Biochemist: What is the target, and where does the binder sit on it?

Structural biologist: It is a tryptophan synthase beta chain-like PALP domain-containing protein from the Terrabacteria group. The site joins a stretch near its N-terminus to a helix much later in the chain, mixing nonpolar side chains with many acidic ones. The structures and binding effects here all come from computation, not experiment.

Biochemist: The target's sequence is: MMQSPIQEVVCPEIAELDCRLYVKRDDLIPYAFGGNKVRIAAEFMDDMNARGCNALIMYGDLRSNLCRVLSFMCRRDNVPCLMVATSENAEDAEPSFNEDIVRRLGVEVLVCEKDGIAAAVDRAFALLRARGLNPYYIYGDRTGSGNEGTAANAYAKAYREICAQERELSFSFDRLMVPYGTGCTLGGLICGSLAEGDKRKITGISISSRTPERAMGILRDTVTGWYTKRGISAPAEFEDALDLRCNYNCGGYGSRDPRVDDFIEDMLLENALPLDPTYTGKALRGAIDCLKDDNARHQNILFLHTGGTPLFYDYLRSTAR

The starting minibinder, 63 residues long, is: HTETERQIAEATRKIESLAYQLRRQQASPDAGGAKGKHLIRRLERQFRFRRRYLAVLEKRLAR

Predicted complex (target, then binder):
């Protein structure tokens, strides 16, 4: 896979700390409209193949970046796939480029309520088995347990890519900062850092409504799952590497914050950096606030742009004048 | 020292360009309308953003 570029960003608030802000542009990964889900989906496809499965069950909603990328990869590889989706009434739904893309791909969808996911997964297995296929569910068993380490490997590998880029740049980033949604990106970076014996701070900025305890539990399970998949135990000190901030969520999940909207506009106009109001815009705004509260000084900061390019276009369409 | 000086020159040119654009927009036939006022506020915001950044760069050079 081609390395995603690192871009220095003009940001007065960071510059006032005597820090420099860099953004790793995983949104520009040149496949299926980019994003961290490209790396993650590739790990699921590899795991599916290694297990001898020949059909894929994915989970998300019609706006899911992961479902978008997996749908493209399944089409590329002639893998029958089925999406278990939770969705809202389409008549009242805002336009979604992710949904439009998934519909054009013709992916078979089983719609369910959030409390019916396990039953829908069972039905998806039954349907594909009745067709003579051996299906793979990306999250493991019907409850979404048992495959936590697979997705994390994407960002364990990306950590080594960052290390290679630092060698080319002839400097190292003092701190990595990343949006936290489901935990596999942050967890994977932490796993990569631990495997390299590195001590730099890696901070996740949670933009979800999860309690801090639940978000941290998911992160622990992600890290330990990565080691378990390799047949070894996580180092005893791995807990010291877990840095997850849940108090920089910019008004909470799903909320629109005028500060975030203004910030998105600044980053677009001043840096050609596209950010969405749900994930990456909130996470970068929150990361800057976190750095200010931590009184970070004289540091090179790398923020991981996790993508969401179709979400940015949804935002532009919704704010067009 | 050379990188900071290059950054200062770039920021200064951007600020001069924004100042020119702002004067043109303020003199525009549509300056008083909703669209014109929005564009003026956006240019003012960009100007303040770049001025703030330039101030940091000048402090760095003076050290």
């Amino acid at each position: 896979m081609m390395q995603s570029p690192i871009q220095e960003v003009v940001c007065p608030e960071i510059a006032e700390l005597d820090c420099r802000l860099y953004v790793k542009r995983d949104d520009l990964i040149p496949y299926a409209f980019g994003g961290n889900k490209v790396r993650i989906a590739a790990e699921f496809m590899d795991d599916m193949n290694a297990r001898g499965c020949n059909a894929l069950i994915m989970y998300g909603d019609l706006r899911s970046n992961l479902c978008r990328v997996l749908s493209f990869m399944c089409r590329r590889d002639n893998v029958p796939c089925l999406m278990v989706a939770t969705s809202e009434n389409a008549e009242d739904a805002e336009p979604s480029f992710n949904e439009d893309i998934v519909r054009r791909l013709g992916v078979e969808v089983l719609v369910c309520e959030k409390d019916g996911i396990a039953a829908a997964v069972d039905r998806a297995f039954a349907l594909l088995r009745a067709r003579g296929l051996n299906p793979y569910y990306i999250y493991g068993d019907r409850t979404g347990s048992g495959n936590e380490g697979t997705a994390a490997n994407a960002y364990a590998k990306a950590y080594r890519e960052i290390c290679a880029q630092e060698r080319e740049l002839s400097f190292s980033f003092d701190r990595l900062m990343v949006p936290y949604g489901t935990g596999c990106t942050l967890g994977g970076l932490i796993c990569g850092s631990l495997a390299e014996g590195d001590k730099r701070k890696i901070t996740g900025i949670s933009i979800s409504s999860r309690t801090p305890e639940r978000a941290m539990g998911i992160l622990r399970d992600t890290v330990t799952g990565w080691y378990t998949k390799r047949g070894i135990s996580a180092p005893a000190e791995f807990e010291d590497a877990l840095d997850l901030r849940c108090n920089y969520n910019c008004g909470g999940y799903g909320s629109r914050d005028p500060r975030v909207d203004d910030f998105i506009e600044d980053m677009l106009l001043e840096n050609a950096l596209p950010l969405d109001p749900t994930y990456t815009g909130k996470a970068l705004r929150g990361a800057i606030d976190c750095l200010k509260d931590d009184n970070a000084r004289h540091q090179n900061i790398l923020f991981l742009h996790t993508g969401g390019t179709p979400l940015f276009y949804d935002y532009l369409r919704s704010t067009a004048r | 020292h050379t990188e900071t000086e290059r950054q200062i020159a770039e920021a200064t040119r951007k600020i001069e360009s924004l100042a020119y654009q702002l004067r043109r927009q303020q003199a525009s036939p549509d300056a008083g309308g909703a669209k014109g006022k929005h564009l003026i506020r956006r240019l003012e915001r960009q100007f303040r953003f770049r001025r703030r950044y330039l101030a940091v760069l000048e402090k760095r050079l003076a050290r």

The first variant changes the binder's arginine 42 to isoleucine. What happens?

Structural biologist: Arg42, on the binder's second helix, forms a salt bridge with the target's Glu265 and rests against Leu269. The replacement is predicted to be very helpful, and this variant becomes the incumbent, the best design so far and the basis for the next comparison. Ile42 gives up the salt bridge but stays against Leu269, probably suiting that nonpolar neighbour better than a flexible, charged side chain. Other shifts may contribute: the binder's Glu3 gains a salt bridge with the target's Arg20, although its Gln46 loses a hydrogen bond to the target's Glu270.

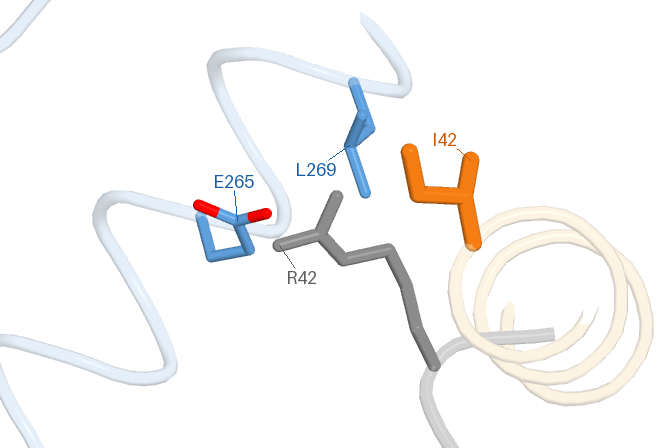
Arginine 42 to isoleucine beside the target's Glu265 and Leu269, with the old side chain gray, the new one orange and target residues blue. Each close-up shows one of several predicted models, with close polar atoms joined by dashes; the discussion ignores those that don't recur across predictions.

Biochemist: What about arginine 60 to proline?

Structural biologist: In the incumbent, Arg60 lies late in the second helix, hydrogen bonding to the backbone of the target's Ala15 and pairing with Asp18. Proline is predicted to be harmful, so arginine stays. Pro60 makes no lasting contact with the target, and the binder's Arg63 also loses its salt bridge to Asp18. Proline lacks a backbone amide hydrogen, so it may unsettle the end of the helix as well as removing a charge.

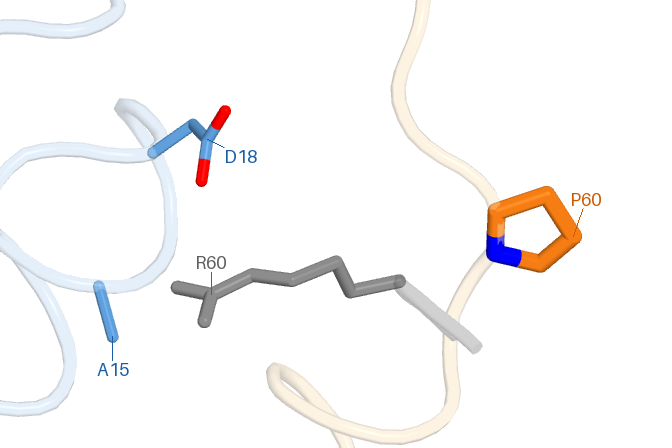
Arginine 60 to proline, with the target's Ala15 and Asp18.

Biochemist: How does phenylalanine 49 to leucine fare?

Structural biologist: Phe49, in the middle of the second helix, nestles among the target's Val10, Pro12, Asp266, Met267 and Glu270, spanning both parts of the site. Leucine is predicted to be very harmful and is not kept. The variant cannot be placed reliably on the target, so there are no new contacts to describe. Leucine is also hydrophobic, which suggests that the ring's size and flat shape matter.

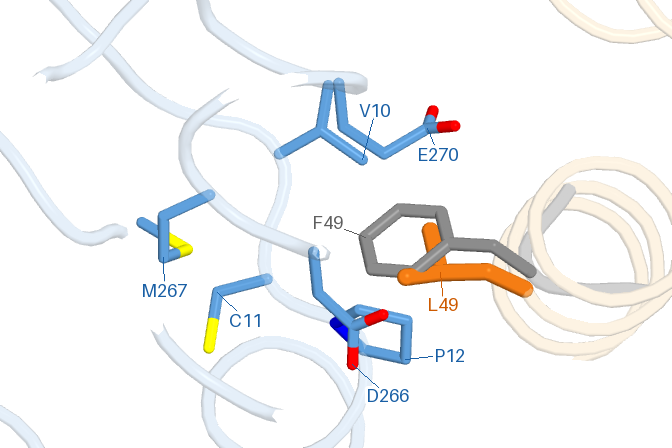
Phenylalanine 49 to leucine among the target's Val10, Pro12, Asp266, Met267 and Glu270.

Biochemist: And phenylalanine 49 to glutamate?

Structural biologist: This removes the same ring from the patch around the target's Val10, Pro12 and Met267. It too is predicted to be very harmful, and Phe49 remains. Again the binder's placement is uncertain. Glutamate presumably fails to fill the ring's space, and it would bring a negative charge close to the target's Asp266 and Glu270.

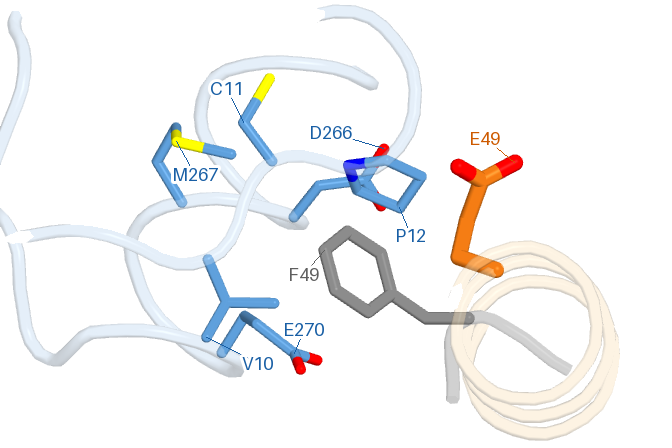
Phenylalanine 49 to glutamate among the target's Val10, Pro12, Asp266, Met267 and Glu270.

Biochemist: What does valine 56 to alanine do?

Structural biologist: Val56, on the second helix, lies against the target's Ala15 and Glu16. Alanine is predicted to be helpful, so the incumbent now carries both Ile42 and Ala56. The smaller side chain touches the same two residues. Elsewhere, the binder's Gln46 regains its hydrogen bond to the target's Glu270 and its Arg60 settles against the target's Asp18, while two hydrogen bonds to the target's backbone disappear. Alanine favors a helix more than branched valine does, and may fit more easily here.

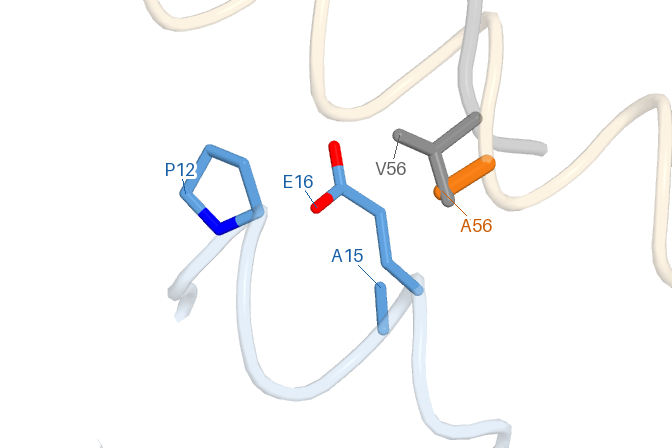
Valine 56 to alanine, facing the target's Pro12, Ala15 and Glu16.

Biochemist: Suppose we change arginine 50 to phenylalanine?

Structural biologist: Arg50 reaches from the second helix to form a salt bridge with the target's Glu270. The prediction is that this replacement is harmful, and the incumbent stands. Phe50 still touches Glu270 but cannot complement its charge, which is the likely cost. The binder's Glu3 also comes near the like charge of the target's Glu8, and new hydrogen bonds elsewhere apparently do not compensate.

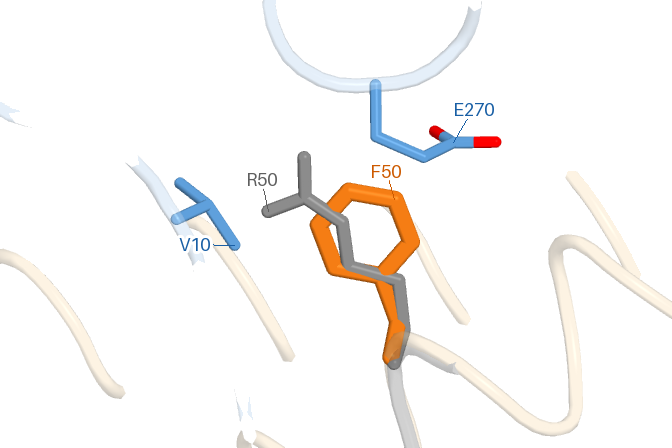
Arginine 50 to phenylalanine, near the target's Val10 and Glu270.

Biochemist: What about glycine 33 to serine?

Structural biologist: Gly33 sits in a binder loop, with no persistent target contact. Serine is predicted to be harmless but no improvement, so glycine stays. Ser33 does not engage the target either, and the loop seems to tolerate a small side chain.

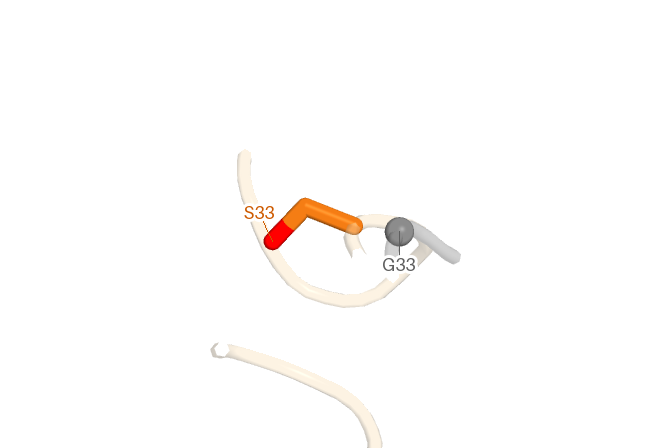
Glycine 33 to serine, with no target residue close enough to draw.

Biochemist: And histidine 1 to methionine?

Structural biologist: His1, at the binder's N-terminus, has no regular partner on the target. This variant is predicted to be neutral and is not carried forward. Met1 finds no partner either, which probably explains the indifference.

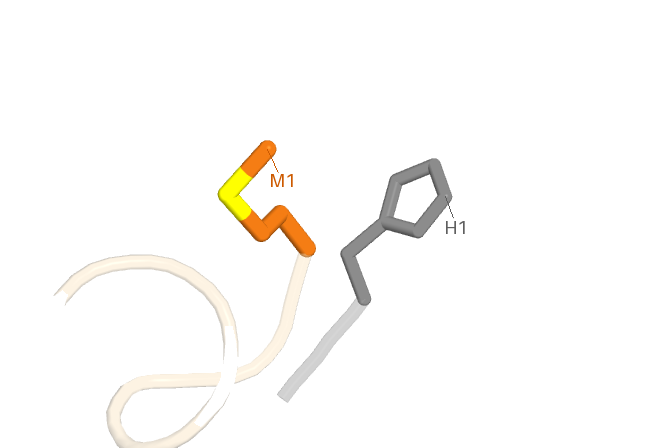
Histidine 1 to methionine, with no target residue near enough to show.

Biochemist: How does glutamine 46 to arginine compare?

Structural biologist: Gln46, on the second helix, lies against the target's Glu270 and hydrogen bonds to it. Arginine is predicted to be harmless, without displacing the incumbent. Arg46 forms a salt bridge with Glu270 and touches both it and Leu269, while the binder's Arg50 adds contacts with the target's Val10 and the Glu270 backbone. The contacts do not explain why these additions bring no gain.

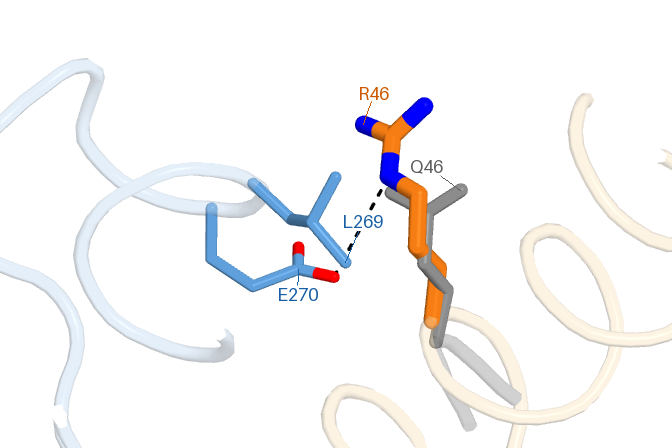
Glutamine 46 to arginine, beside the target's Leu269 and Glu270.

Biochemist: What happens with tyrosine 53 to phenylalanine?

Structural biologist: Tyr53, one helical turn beyond Phe49, covers the target's Val10, Pro12 and Ala15. Removing its hydroxyl is predicted to be harmless, though with no advantage, so tyrosine is retained. Phe53 covers the same residues, suggesting that the ring does the work.

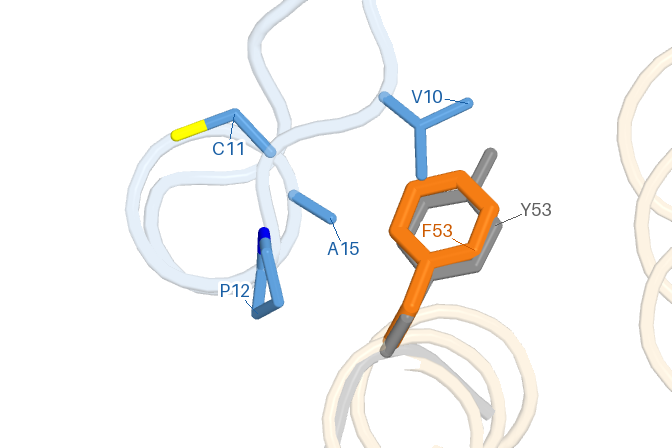
Tyrosine 53 to phenylalanine, with the target's Val10, Cys11, Pro12 and Ala15.

Biochemist: And tyrosine 53 to valine?

Structural biologist: Here the whole ring leaves that patch of Val10, Pro12 and Ala15 on the target. The replacement is predicted to be harmful and is dropped. Val53 reaches Val10 and Pro12 but no longer Ala15. Since phenylalanine is tolerated, the likely requirement is a broad nonpolar surface, which valine is too small to supply.

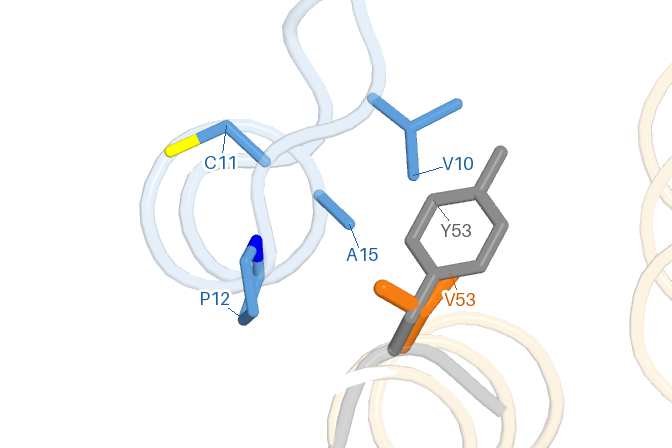
Tyrosine 53 to valine, with the target's Val10, Cys11, Pro12 and Ala15.

Biochemist: What does glutamate 3 to glutamine do?

Structural biologist: Glu3, on the binder's first helix, has a salt bridge with the target's Arg20. The predicted effect is neutral, leaving the incumbent in place. Gln3 hydrogen bonds to Arg20 and rests against it, so an uncharged polar partner appears to serve about as well.

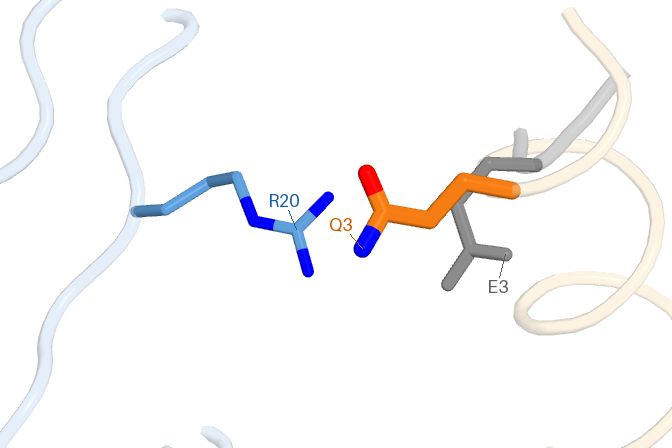
Glutamate 3 to glutamine, next to the target's Arg20.

Biochemist: How about arginine 63 to asparagine?

Structural biologist: Arg63, the binder's C-terminal residue, pairs with the target's Asp18. Asparagine is predicted to be harmless, but offers nothing extra and is not adopted. Asn63 has no stable target contact. A salt bridge from a presumably mobile chain end may be worth little, especially with the binder's Arg60 already serving Asp18.

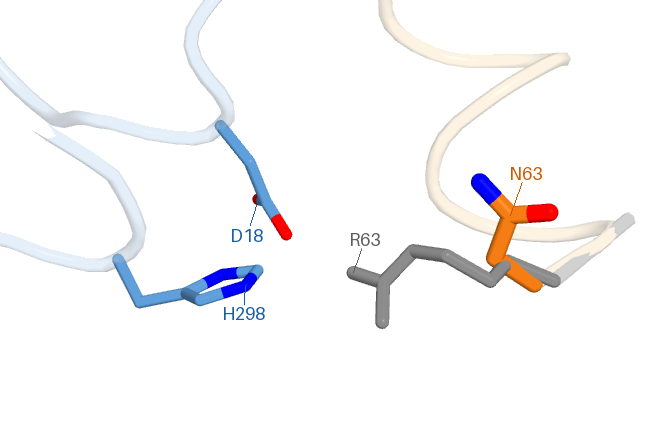
Arginine 63 to asparagine, near the target's Asp18 and His298.

Biochemist: And alanine 9 to glutamate?

Structural biologist: Ala9 lies in the first helix and makes no sustained contact with the target. Glutamate is predicted to be neutral, so alanine stays. Glu9 also remains unengaged, probably keeping its charge clear of the acidic site.

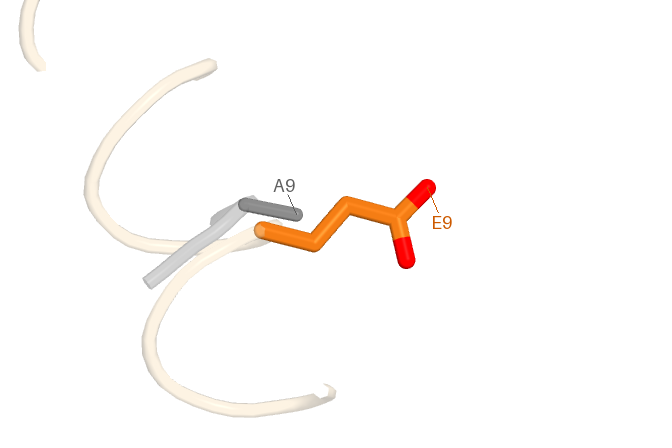
Alanine 9 to glutamate, with no target residue within drawing range.

Biochemist: What about arginine 45 to glutamine?

Structural biologist: Arg45, on the second helix, forms salt bridges with the target's Asp262 and Asp266, hydrogen bonds to the Asp262 backbone and leans on Leu269. This replacement is predicted to be very harmful, and arginine is kept. Gln45 makes only a hydrogen bond to Asp266. Shorter and uncharged, it seems unable to span the two aspartates or offset their charge.

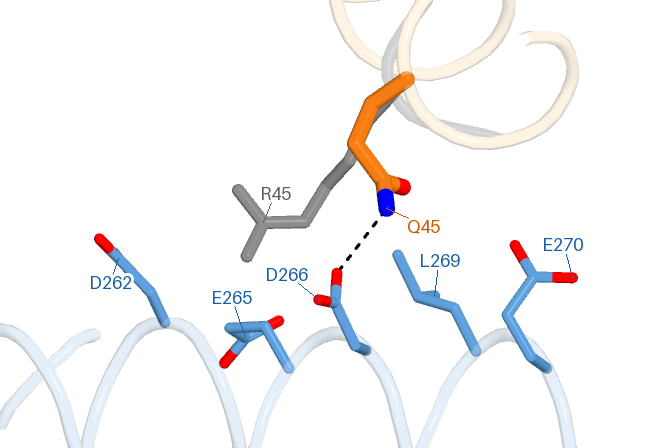
Arginine 45 to glutamine, with the target's Asp262, Glu265, Asp266, Leu269 and Glu270.

Biochemist: Which design comes out best overall?

Structural biologist: The one combining arginine 42 to isoleucine with valine 56 to alanine. It is predicted to be far better than the start, and its interface is modelled with confidence.

Its sequence is: HTETERQIAEATRKIESLAYQLRRQQASPDAGGAKGKHLIRILERQFRFRRRYLAALEKRLAR

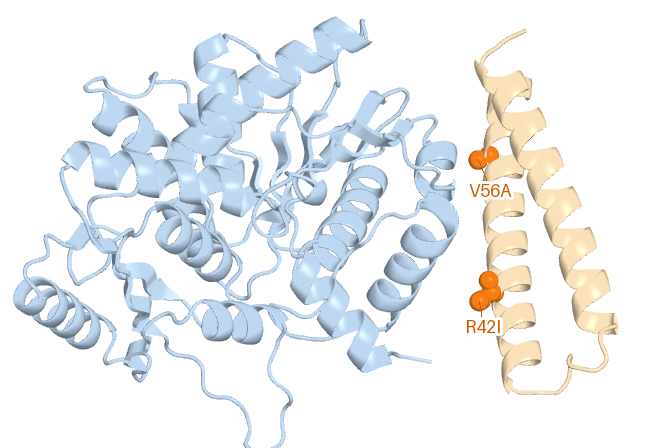
The whole final complex, with the target pale blue, the binder pale orange and the side chains that differ from the start as orange spheres.

Biochemist: So what does this target want from a binder?

Structural biologist: The predictions favor a helix with an aromatic centre and positive charges around it. On the binder, that means phenylalanine at 49 and tyrosine or phenylalanine at 53, covering the patch around the target's Val10 and Pro12. Arginine at 45 meets the target's Asp262 and Asp266, and arginine at 50 meets its Glu270. Arginine at 60 suits its Asp18, though comparison with proline cannot separate charge from helix shape. Nonpolar isoleucine is favored over arginine at 42, and small alanine over valine at 56, while binder positions 1, 3, 9, 33, 46 and 63 tolerate the replacements tried. The predictions argue against losing either aromatic ring, removing the charge at 45 or 50, or putting proline at 60.